Scientist: The target is a metallo-beta-lactamase-like C-terminal domain-containing protein from Alphaproteobacteria: MLPGHRRPFHGLHTRAAELEDHHEQRCDLIRTACAVAPQTVADLVPVLFARKLDAHQMSFAFTETLAHVNRLVRRGELEPVLQDGFLAHRTSGSV

The starting design is a 78-residue minibinder: MSKKTKLLLALIASLTQAIENGLARPAKPLPPRYQKVIKEVEEEEDEEDEEMIKMLKKRAKKEYKKFLKALKDEEADQ

A model of the two together, with the target as the first chain:
């Protein structure tokens, strides 16, 4: 019997643990995207969550993305900049 | 991601970050931008993903009220 063939095995409990395990990967994605060009939190949502999201999933995805961005700003890894009246972010010391 | 969704998320993020990071304190709040964005979203005739837009509008309004309160509290301390 091959594990992982049936999606029901993953439940909501497993999903929460998977999101926490990927924290550093998400921060890396944010830093990489913001090094290329300034990004708003809205720009970063599809970078972190590349699937079509319903309203509930979007609320979660946006909240998580915002938390990562704010944490990186507080650590000095992202630099806020204004772009078209919205707050965008650029990776500090980017080329 | 639809244009309405992107506009609302950008607005929500800017308001939330202004409250938490103090970036709006130096000069002007975002009140003209909030009303402009909401008007632009409401004038869009295409009502794609109505549940998403309704949720995001509600969240934007909540964050805008929190921002205005924070601005008023800061002015009272001057």
């Amino acid at each position: 019997m091959l594990p992982g063939h049936r999606r029901p095995f993953h439940g909501l409990h497993t999903r929460a643990a998977e999101l926490e395990d990927h924290h550093e990967q998400r921060c890396d994605l944010i830093r990489t995207a913001c090094a290329v060009a300034p990004q708003t939190v809205a720009d970063l949502v599809p970078v972190l969550f590349a699937r079509k999201l319903d309203a509930h999933q979007m609320s979660f995805a946006f909240t998580e993305t915002l938390a990562h961005v704010n944490r990186l700003v507080r650590r000095g890894e992202l630099e806020p900049v204004l772009q078209d009246g919205f707050l965008a972010h650029r990776t500090s010391g980017s080329v | 991601m639809s244009k309405k969704t992107k506009l609302l998320l950008a607005l929500i993020a800017s308001l939330t970050q202004a409250i938490e990071n103090g970036l709006a304190r130096p000069a002007k709040p975002l009140p003209p931008r909030y009303q402009k964005v909401i008007k632009e979203v409401e004038e869009e005739e295409d009502e794609e993903d109505e549940e998403m837009i309704k949720m995001l509008k509600k969240r934007a309004k909540k964050e805008y009220k929190k921002f205005l309160k924070a601005l008023k509290d800061e002015e009272a301390d001057q």

Where do they meet?

Colleague: The binder's first helix lies across target Val41, Ala42, Phe62 and Leu66, and reaches Asn70 and the strand carrying Phe86 and Leu87. Its second helix covers the region around target Phe86, and its third meets target Ala55, Met58 and Phe62. All the structures and binding effects here come from computation, not measurement.

Scientist: Is the T5I variant a weaker or stronger partner for the target?

Colleague: Weaker, the predictions suggest. Position 5, in the first helix, only grazes target Met58 as either threonine or isoleucine, so the added hydrophobicity finds little to cover. Elsewhere, binder Arg33 leaves target Gly85 and binder Glu51 leaves target Ala55. The starting design remains the incumbent.

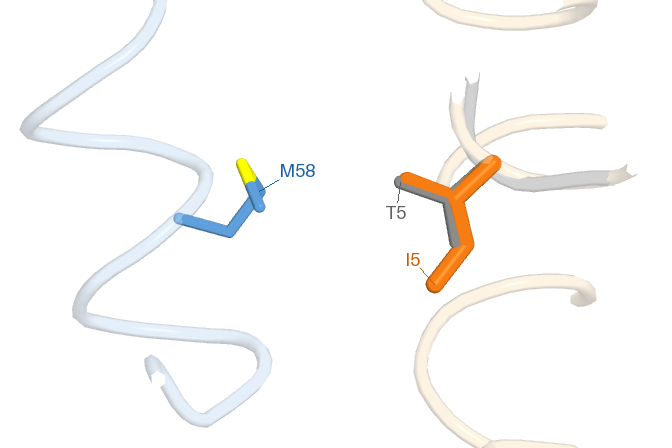
T5I beside target Met58, with the old side chain gray, the new one orange and target residues blue. In every panel, a dashed line is a polar contact in that particular model; some don't hold up in repeat predictions, and the text doesn't count them.

Scientist: I'm thinking about D49R+R59E. Is it worth it?

Colleague: Probably not; binding is predicted to fall sharply, with no reliable placement on the target. Binder Asp49 is a loop residue without lasting target contacts, but Arg59, in the third helix, rests on target Phe62 and hydrogen-bonds to Thr63. A shorter, negative glutamate may fill neither role, though either charge reversal could be responsible.

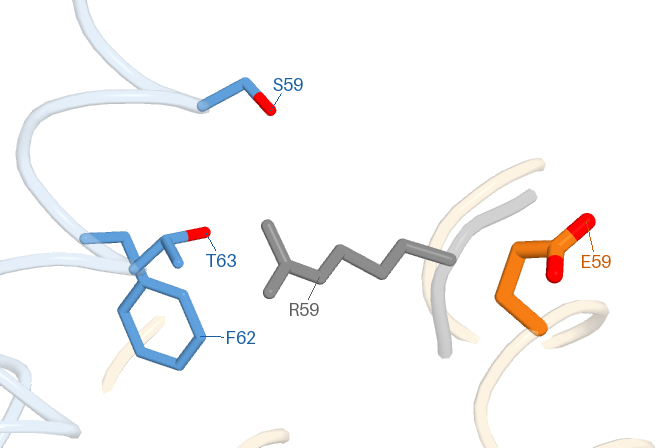
R59E overlaid on the earlier pose, with target Ser59, Phe62 and Thr63.

Scientist: How would you describe the impact of T16I on binding?

Colleague: Positive, going by the prediction. In the first helix, Thr16 touches target Leu66, while isoleucine reaches Phe62 as well. Replacing a hydroxyl with a larger hydrocarbon group plausibly suits these nonpolar neighbours. The gain comes even though binder Arg59 loses its contacts and Glu51 leaves target Ala55. This candidate becomes the incumbent.

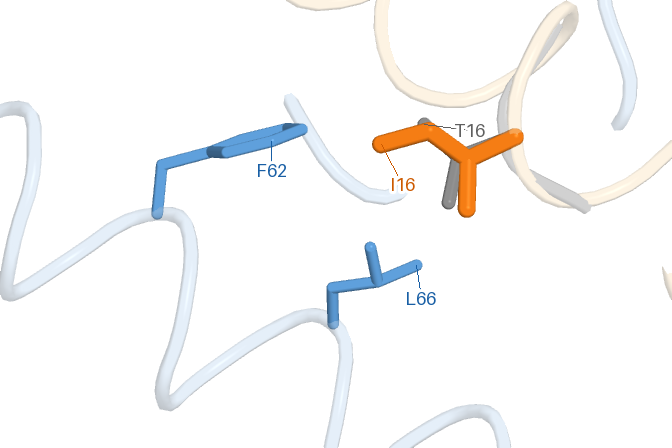
T16I with target Phe62 and Leu66.

Scientist: Does the P26M variant still hold onto the target as well as before?

Colleague: No, it is predicted to hold on far less well, and its position becomes uncertain. Pro26, in the second helix, has no consistent target contact, so the contacts don't explain this. Proline restricts the backbone, and removing it might disturb the binder's shape.

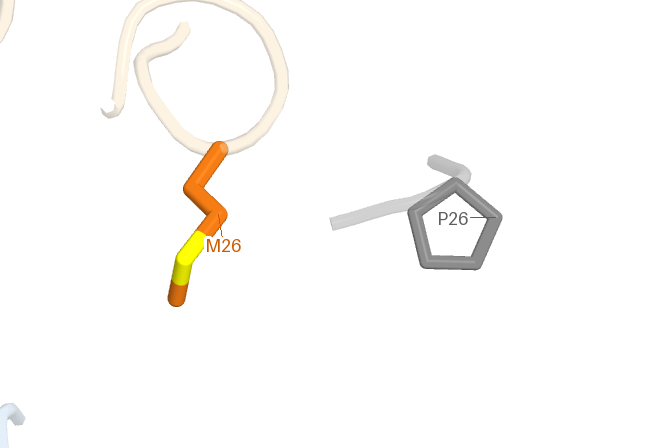
P26M overlaid on the earlier pose, with no target residue near enough to draw.

Scientist: Does Q17L+P26M make a weaker or stronger partner?

Colleague: Stronger, by prediction. In the first helix, Gln17 contacts target Leu66 and Leu87 and hydrogen-bonds to Asn70 and His89. Leucine keeps only Leu66, but binder Met26 now lies against target Pro80, Val81 and Leu87. Binder Ala10 also picks up target Thr40, and binder Ser14 settles against target Phe86 and Leu87.

Since P26M alone fares badly, its effect depends on position 17; perhaps leucine lets the binder sit differently. Leu17 is untested without Met26, and both enter the new incumbent.

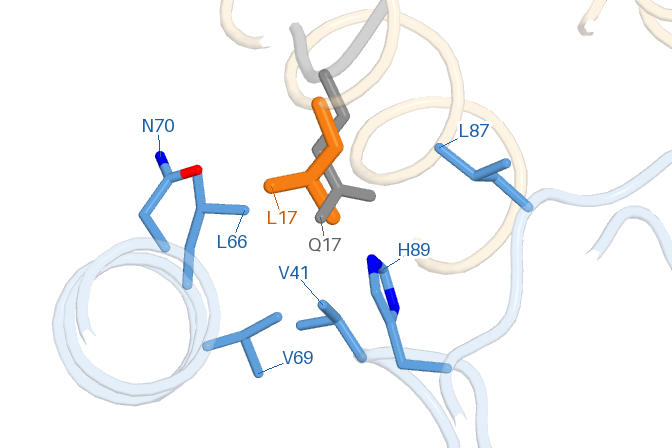
Q17L among target Val41, Leu66, Val69, Asn70, Leu87 and His89.

Scientist: Would L11M+S14W be worthwhile?

Colleague: Probably not; a large loss of binding is predicted, with no dependable pose. Both sit in the first helix, where Leu11 touches target Phe86, and Ser14 fits against Phe86 and Leu87 while hydrogen-bonding to the Leu87 backbone. Tryptophan removes that hydroxyl and may be too bulky, although methionine could contribute too.

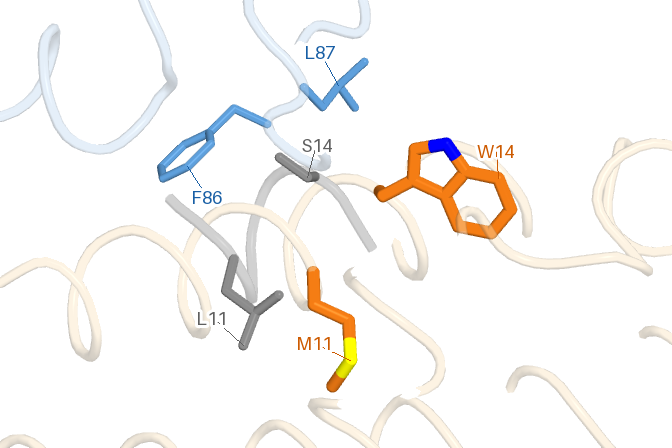
S14W and L11M beside target Phe86 and Leu87.

Scientist: What impact does L17H+M52V have?

Colleague: Strongly negative, in the prediction, and the binder has no clear placement. Histidine puts a polar ring where binder Leu17 meets target Leu66. Valine shortens Met52, which reaches from the third helix to target Asp54, Ala55 and Met58. Either could spoil the packing.

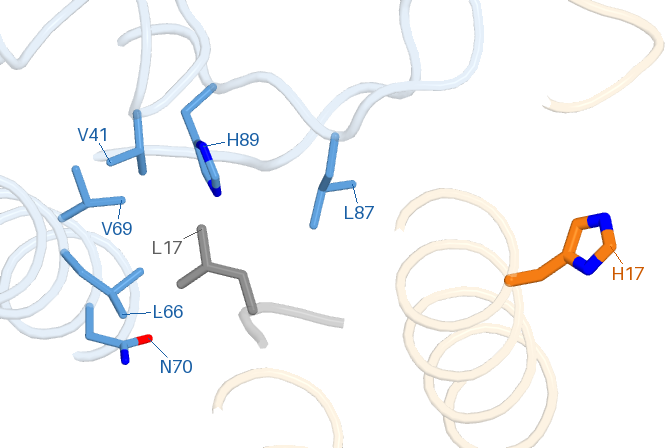
L17H overlaid on the earlier pose, among target Val41, Leu66, Val69, Asn70, Leu87 and His89.

Scientist: Does L23I+R33M hold on as well as the incumbent?

Colleague: Yes, about as well, as modelled. In the second helix, Ile23 keeps leucine's contact with target Pro80 and adds Leu87. Met33 covers target Gly85 and Phe86 as arginine does, but cannot make its hydrogen bond to the Asp84 backbone. Binder Ser14 also leaves target Phe86, and binder Asn21 loses a hydrogen bond to target Asn70. Gains and losses may cancel, and the incumbent stays.

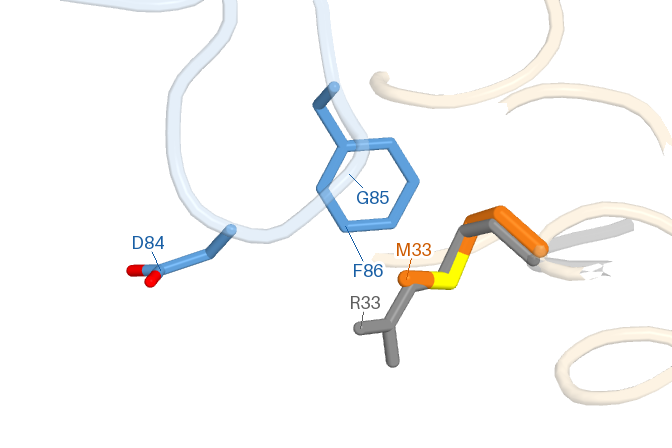
R33M with target Asp84, Gly85 and Phe86.

Scientist: Is L9I+L56F a weaker or stronger partner?

Colleague: It is predicted to be stronger. In the first helix, Ile9 retains leucine's contacts with target Ala42, Met58 and Phe62 and adds Val41. In the third, Leu56 makes no lasting contact, whereas phenylalanine reaches target Met58 and Phe62. Together they appear to fill this hydrophobic patch better, though I can't divide the credit.

Binder Arg33 also gains a salt bridge to target Asp84, while binder Ala10, Ala13 and Ser14 lose contact with target Thr40, Phe62 and Phe86, respectively. Both mutations carry forward in the new incumbent.

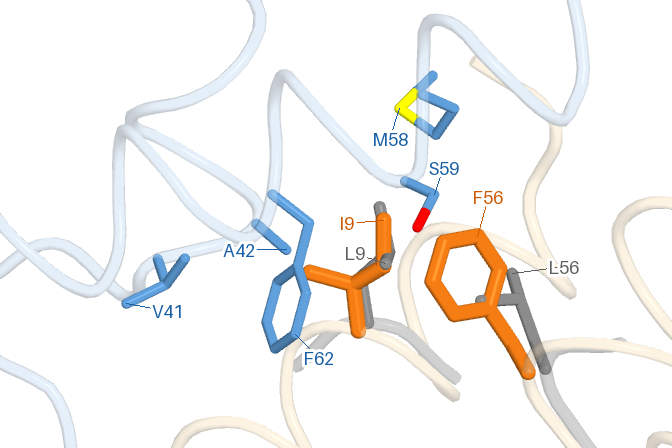
L9I and L56F with target Val41, Ala42, Met58, Ser59 and Phe62.

Scientist: Is K6R+A18L worth making?

Colleague: Probably not; binding is predicted to fall. Both are in the first helix. Position 6 only brushes target Ala42 either way. Leu18 packs against target Leu87, which alanine hardly reaches, and binder Leu17 joins it. However, the binder loses its Asn21 hydrogen bond, its Arg33 salt bridge and the Leu23 contact with target Pro80. The new packing may come at their expense.

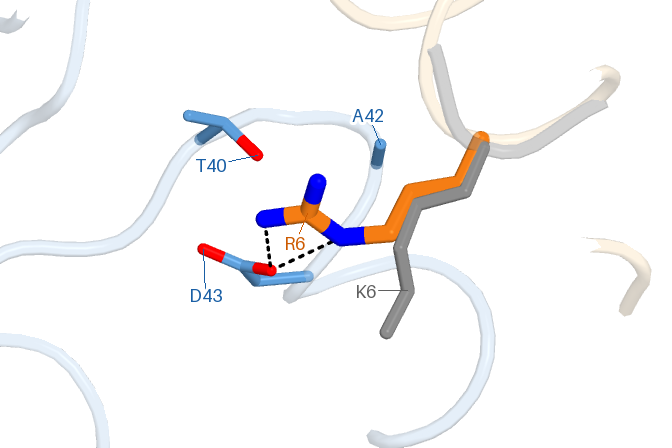
K6R near target Thr40, Ala42 and Asp43.

Scientist: How would you describe the impact of A18L+L23M?

Colleague: Negative, according to the prediction. Binder Leu18 again meets target Leu87, but Met23 gives up leucine's hold on target Pro80 and merely skims Leu87. Despite gains at binder Met1, Ala13 and Leu17, the Asn21 hydrogen bond disappears, binder Ile9 leaves target Val41, and binder Pro29 leaves target Leu82. Either mutation might unsettle the fit.

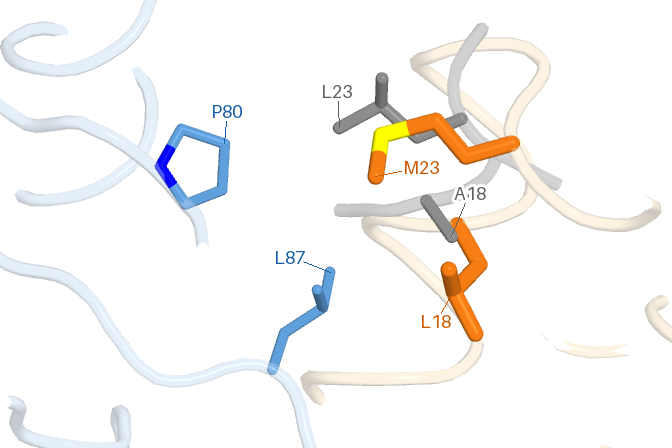
L23M and A18L with target Pro80 and Leu87.

Scientist: Does E51M still hold onto the target as well?

Colleague: Yes, about as well, computationally. Glutamate and methionine both rest on target Ala55 from the third helix. That contact seems to need no charge and to gain nothing from a more hydrophobic side chain. The incumbent stays.

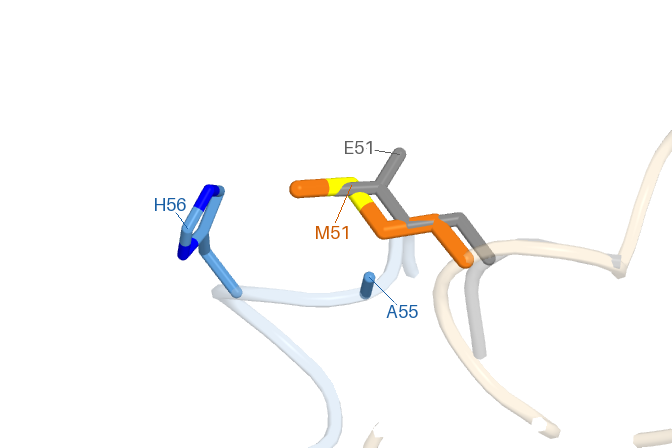
E51M near target Ala55 and His56.

Scientist: Is the I12V variant weaker or stronger?

Colleague: Neither, the predictions indicate. The smaller valine still reaches target Phe62 from the first helix. Binder Ala13 and Ile16 gain contact with that ring, and binder Met26 with target Leu87, perhaps offsetting losses at binder Met1 and Leu17. The incumbent keeps Ile12.

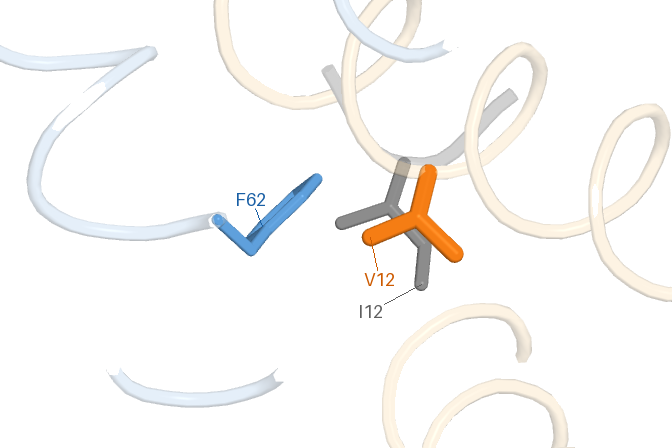
I12V against target Phe62.

Scientist: What about K6R alone? Is that worth it?

Colleague: Not for binding; essentially no change is expected, so Lys6 stays. Both residues are long and positive, and both only graze target Ala42. This points to A18L as the likelier cause of the loss with K6R+A18L.

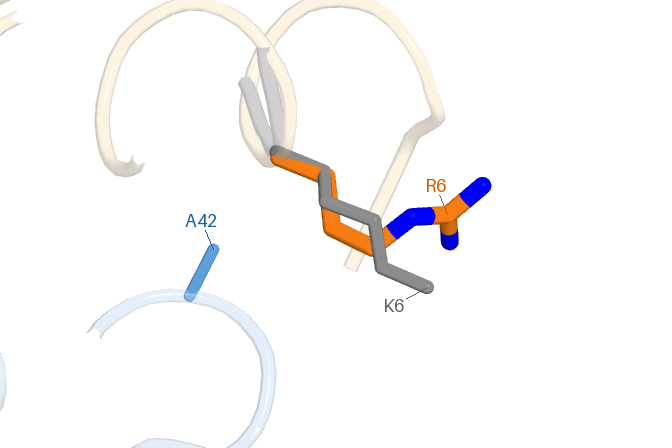
K6R beside target Ala42.

Scientist: What is the impact of A18L+E75L on binding?

Colleague: Strongly negative, as computed. The binder shifts, leaving Leu18 just brushing target Leu66 instead of lying near Leu87. Binder Ile9 loses target Val41, binder Leu23 loses target Pro80, and the Asn21 hydrogen bond goes. Position 75, in the third helix, has no regular target contact with either side chain, so any effect there is presumably indirect.

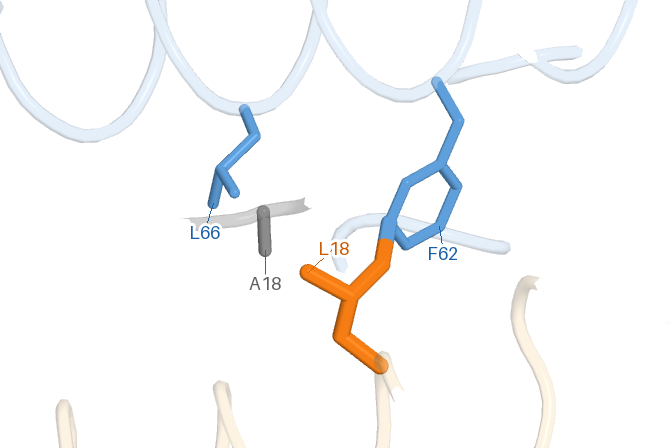
A18L with target Phe62 and Leu66, the old binder overlaid on the new pose.

Scientist: Does A18L+K58R hold on as well as the incumbent?

Colleague: No, its predicted hold is much weaker. Binder position 58, in the third helix, engages the target as neither lysine nor arginine. Binder Leu18 contacts target Leu87 and binder Ala13 gains target Phe62, but binder Ile9 and Pro29 lose target Val41 and Leu82. Every candidate with Leu18 so far does worse, suggesting that its bulk disturbs the wider fit, although it never appears alone.

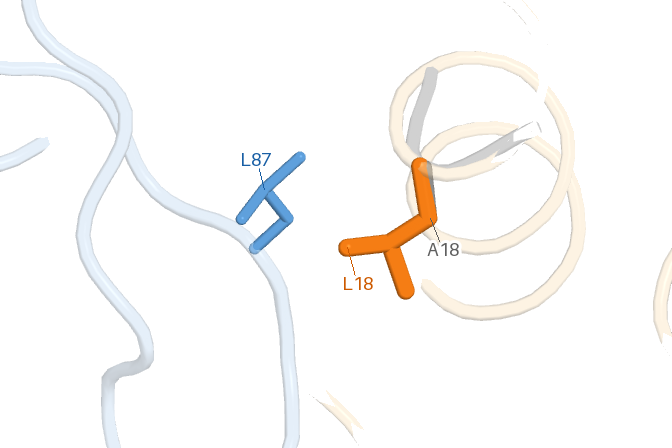
A18L beside target Leu87.

Scientist: Is P29G+K54R a weaker or stronger partner?

Colleague: Far weaker, by prediction, with no trustworthy pose. Binder Pro29, in the second helix, rests on target Leu82. Glycine removes that ring and frees the backbone, which could cost both contact and shape. Binder Lys54, in the third helix, has no persistent target contact, but its mutation can't be ruled out.

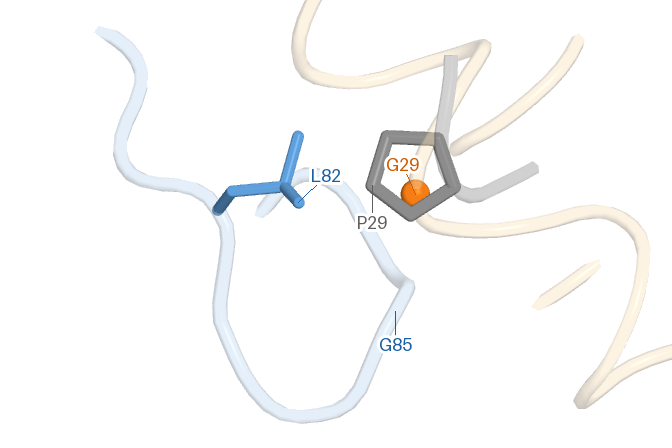
P29G overlaid on the earlier pose, near target Leu82 and Gly85.

Scientist: Would A10S+F56L be worth it?

Colleague: Probably not; predicted binding drops steeply. Binder Ser10 keeps alanine's contact with target Phe86 but brings a hydroxyl to that nonpolar ring. Leu56 gives up phenylalanine's contacts with target Met58 and Phe62, while binder Ile9 loses target Val41 and binder Met55 loses target Ser59. That supports a role for Phe56, though serine may share the blame.

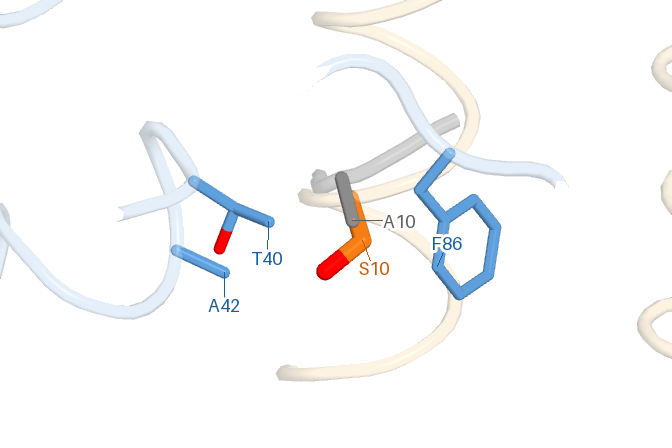
A10S with target Thr40, Ala42 and Phe86.

Scientist: Which design comes out best overall?

Colleague: The incumbent carrying L9I+T16I+Q17L+P26M+L56F, which is predicted to bind far better than the start, with a confidently modelled interface. Its sequence is: MSKKTKLLIALIASLILAIENGLARMAKPLPPRYQKVIKEVEEEEDEEDEEMIKMFKKRAKKEYKKFLKALKDEEADQ

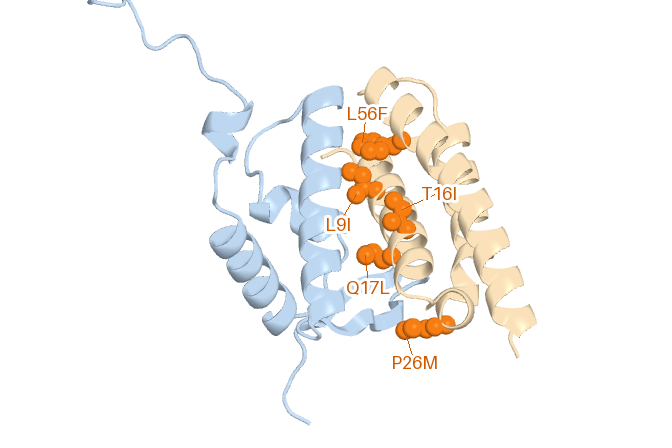
The final complex, with the target pale blue, the binder pale orange and side chains that differ from the start as orange spheres.

Scientist: So what does this target want from a binder?

Colleague: The predictions favor hydrophobic coverage of target Val41, Ala42, Met58, Phe62 and Leu66. Binder Ile9, Ile16, Leu17 and aromatic Phe56 supply it, along with isoleucine or valine at 12, while Met52 and Met55 cover target Ala55. Met26 is favored only alongside Leu17, and its own contacts don't persist in the final model.

Along the target's strands, they favor keeping small residues at binder positions 10, 14 and 18, with Ser14 hydrogen-bonding to the target Leu87 backbone, Leu23 on target Pro80 and Pro29 on target Leu82. The best design also has polar links from binder Glu20 and Asn21 to target Asn70, and from binder Arg33 to target Asp84, though that arginine seems replaceable alongside L23I.

Extra hydrophobicity at binder positions 5 and 51 brings no predicted benefit. Bulk at 14 or 18, histidine at 17, glycine at 29 and a return to leucine at 56 all look best avoided, with the caution that each comes paired with another mutation.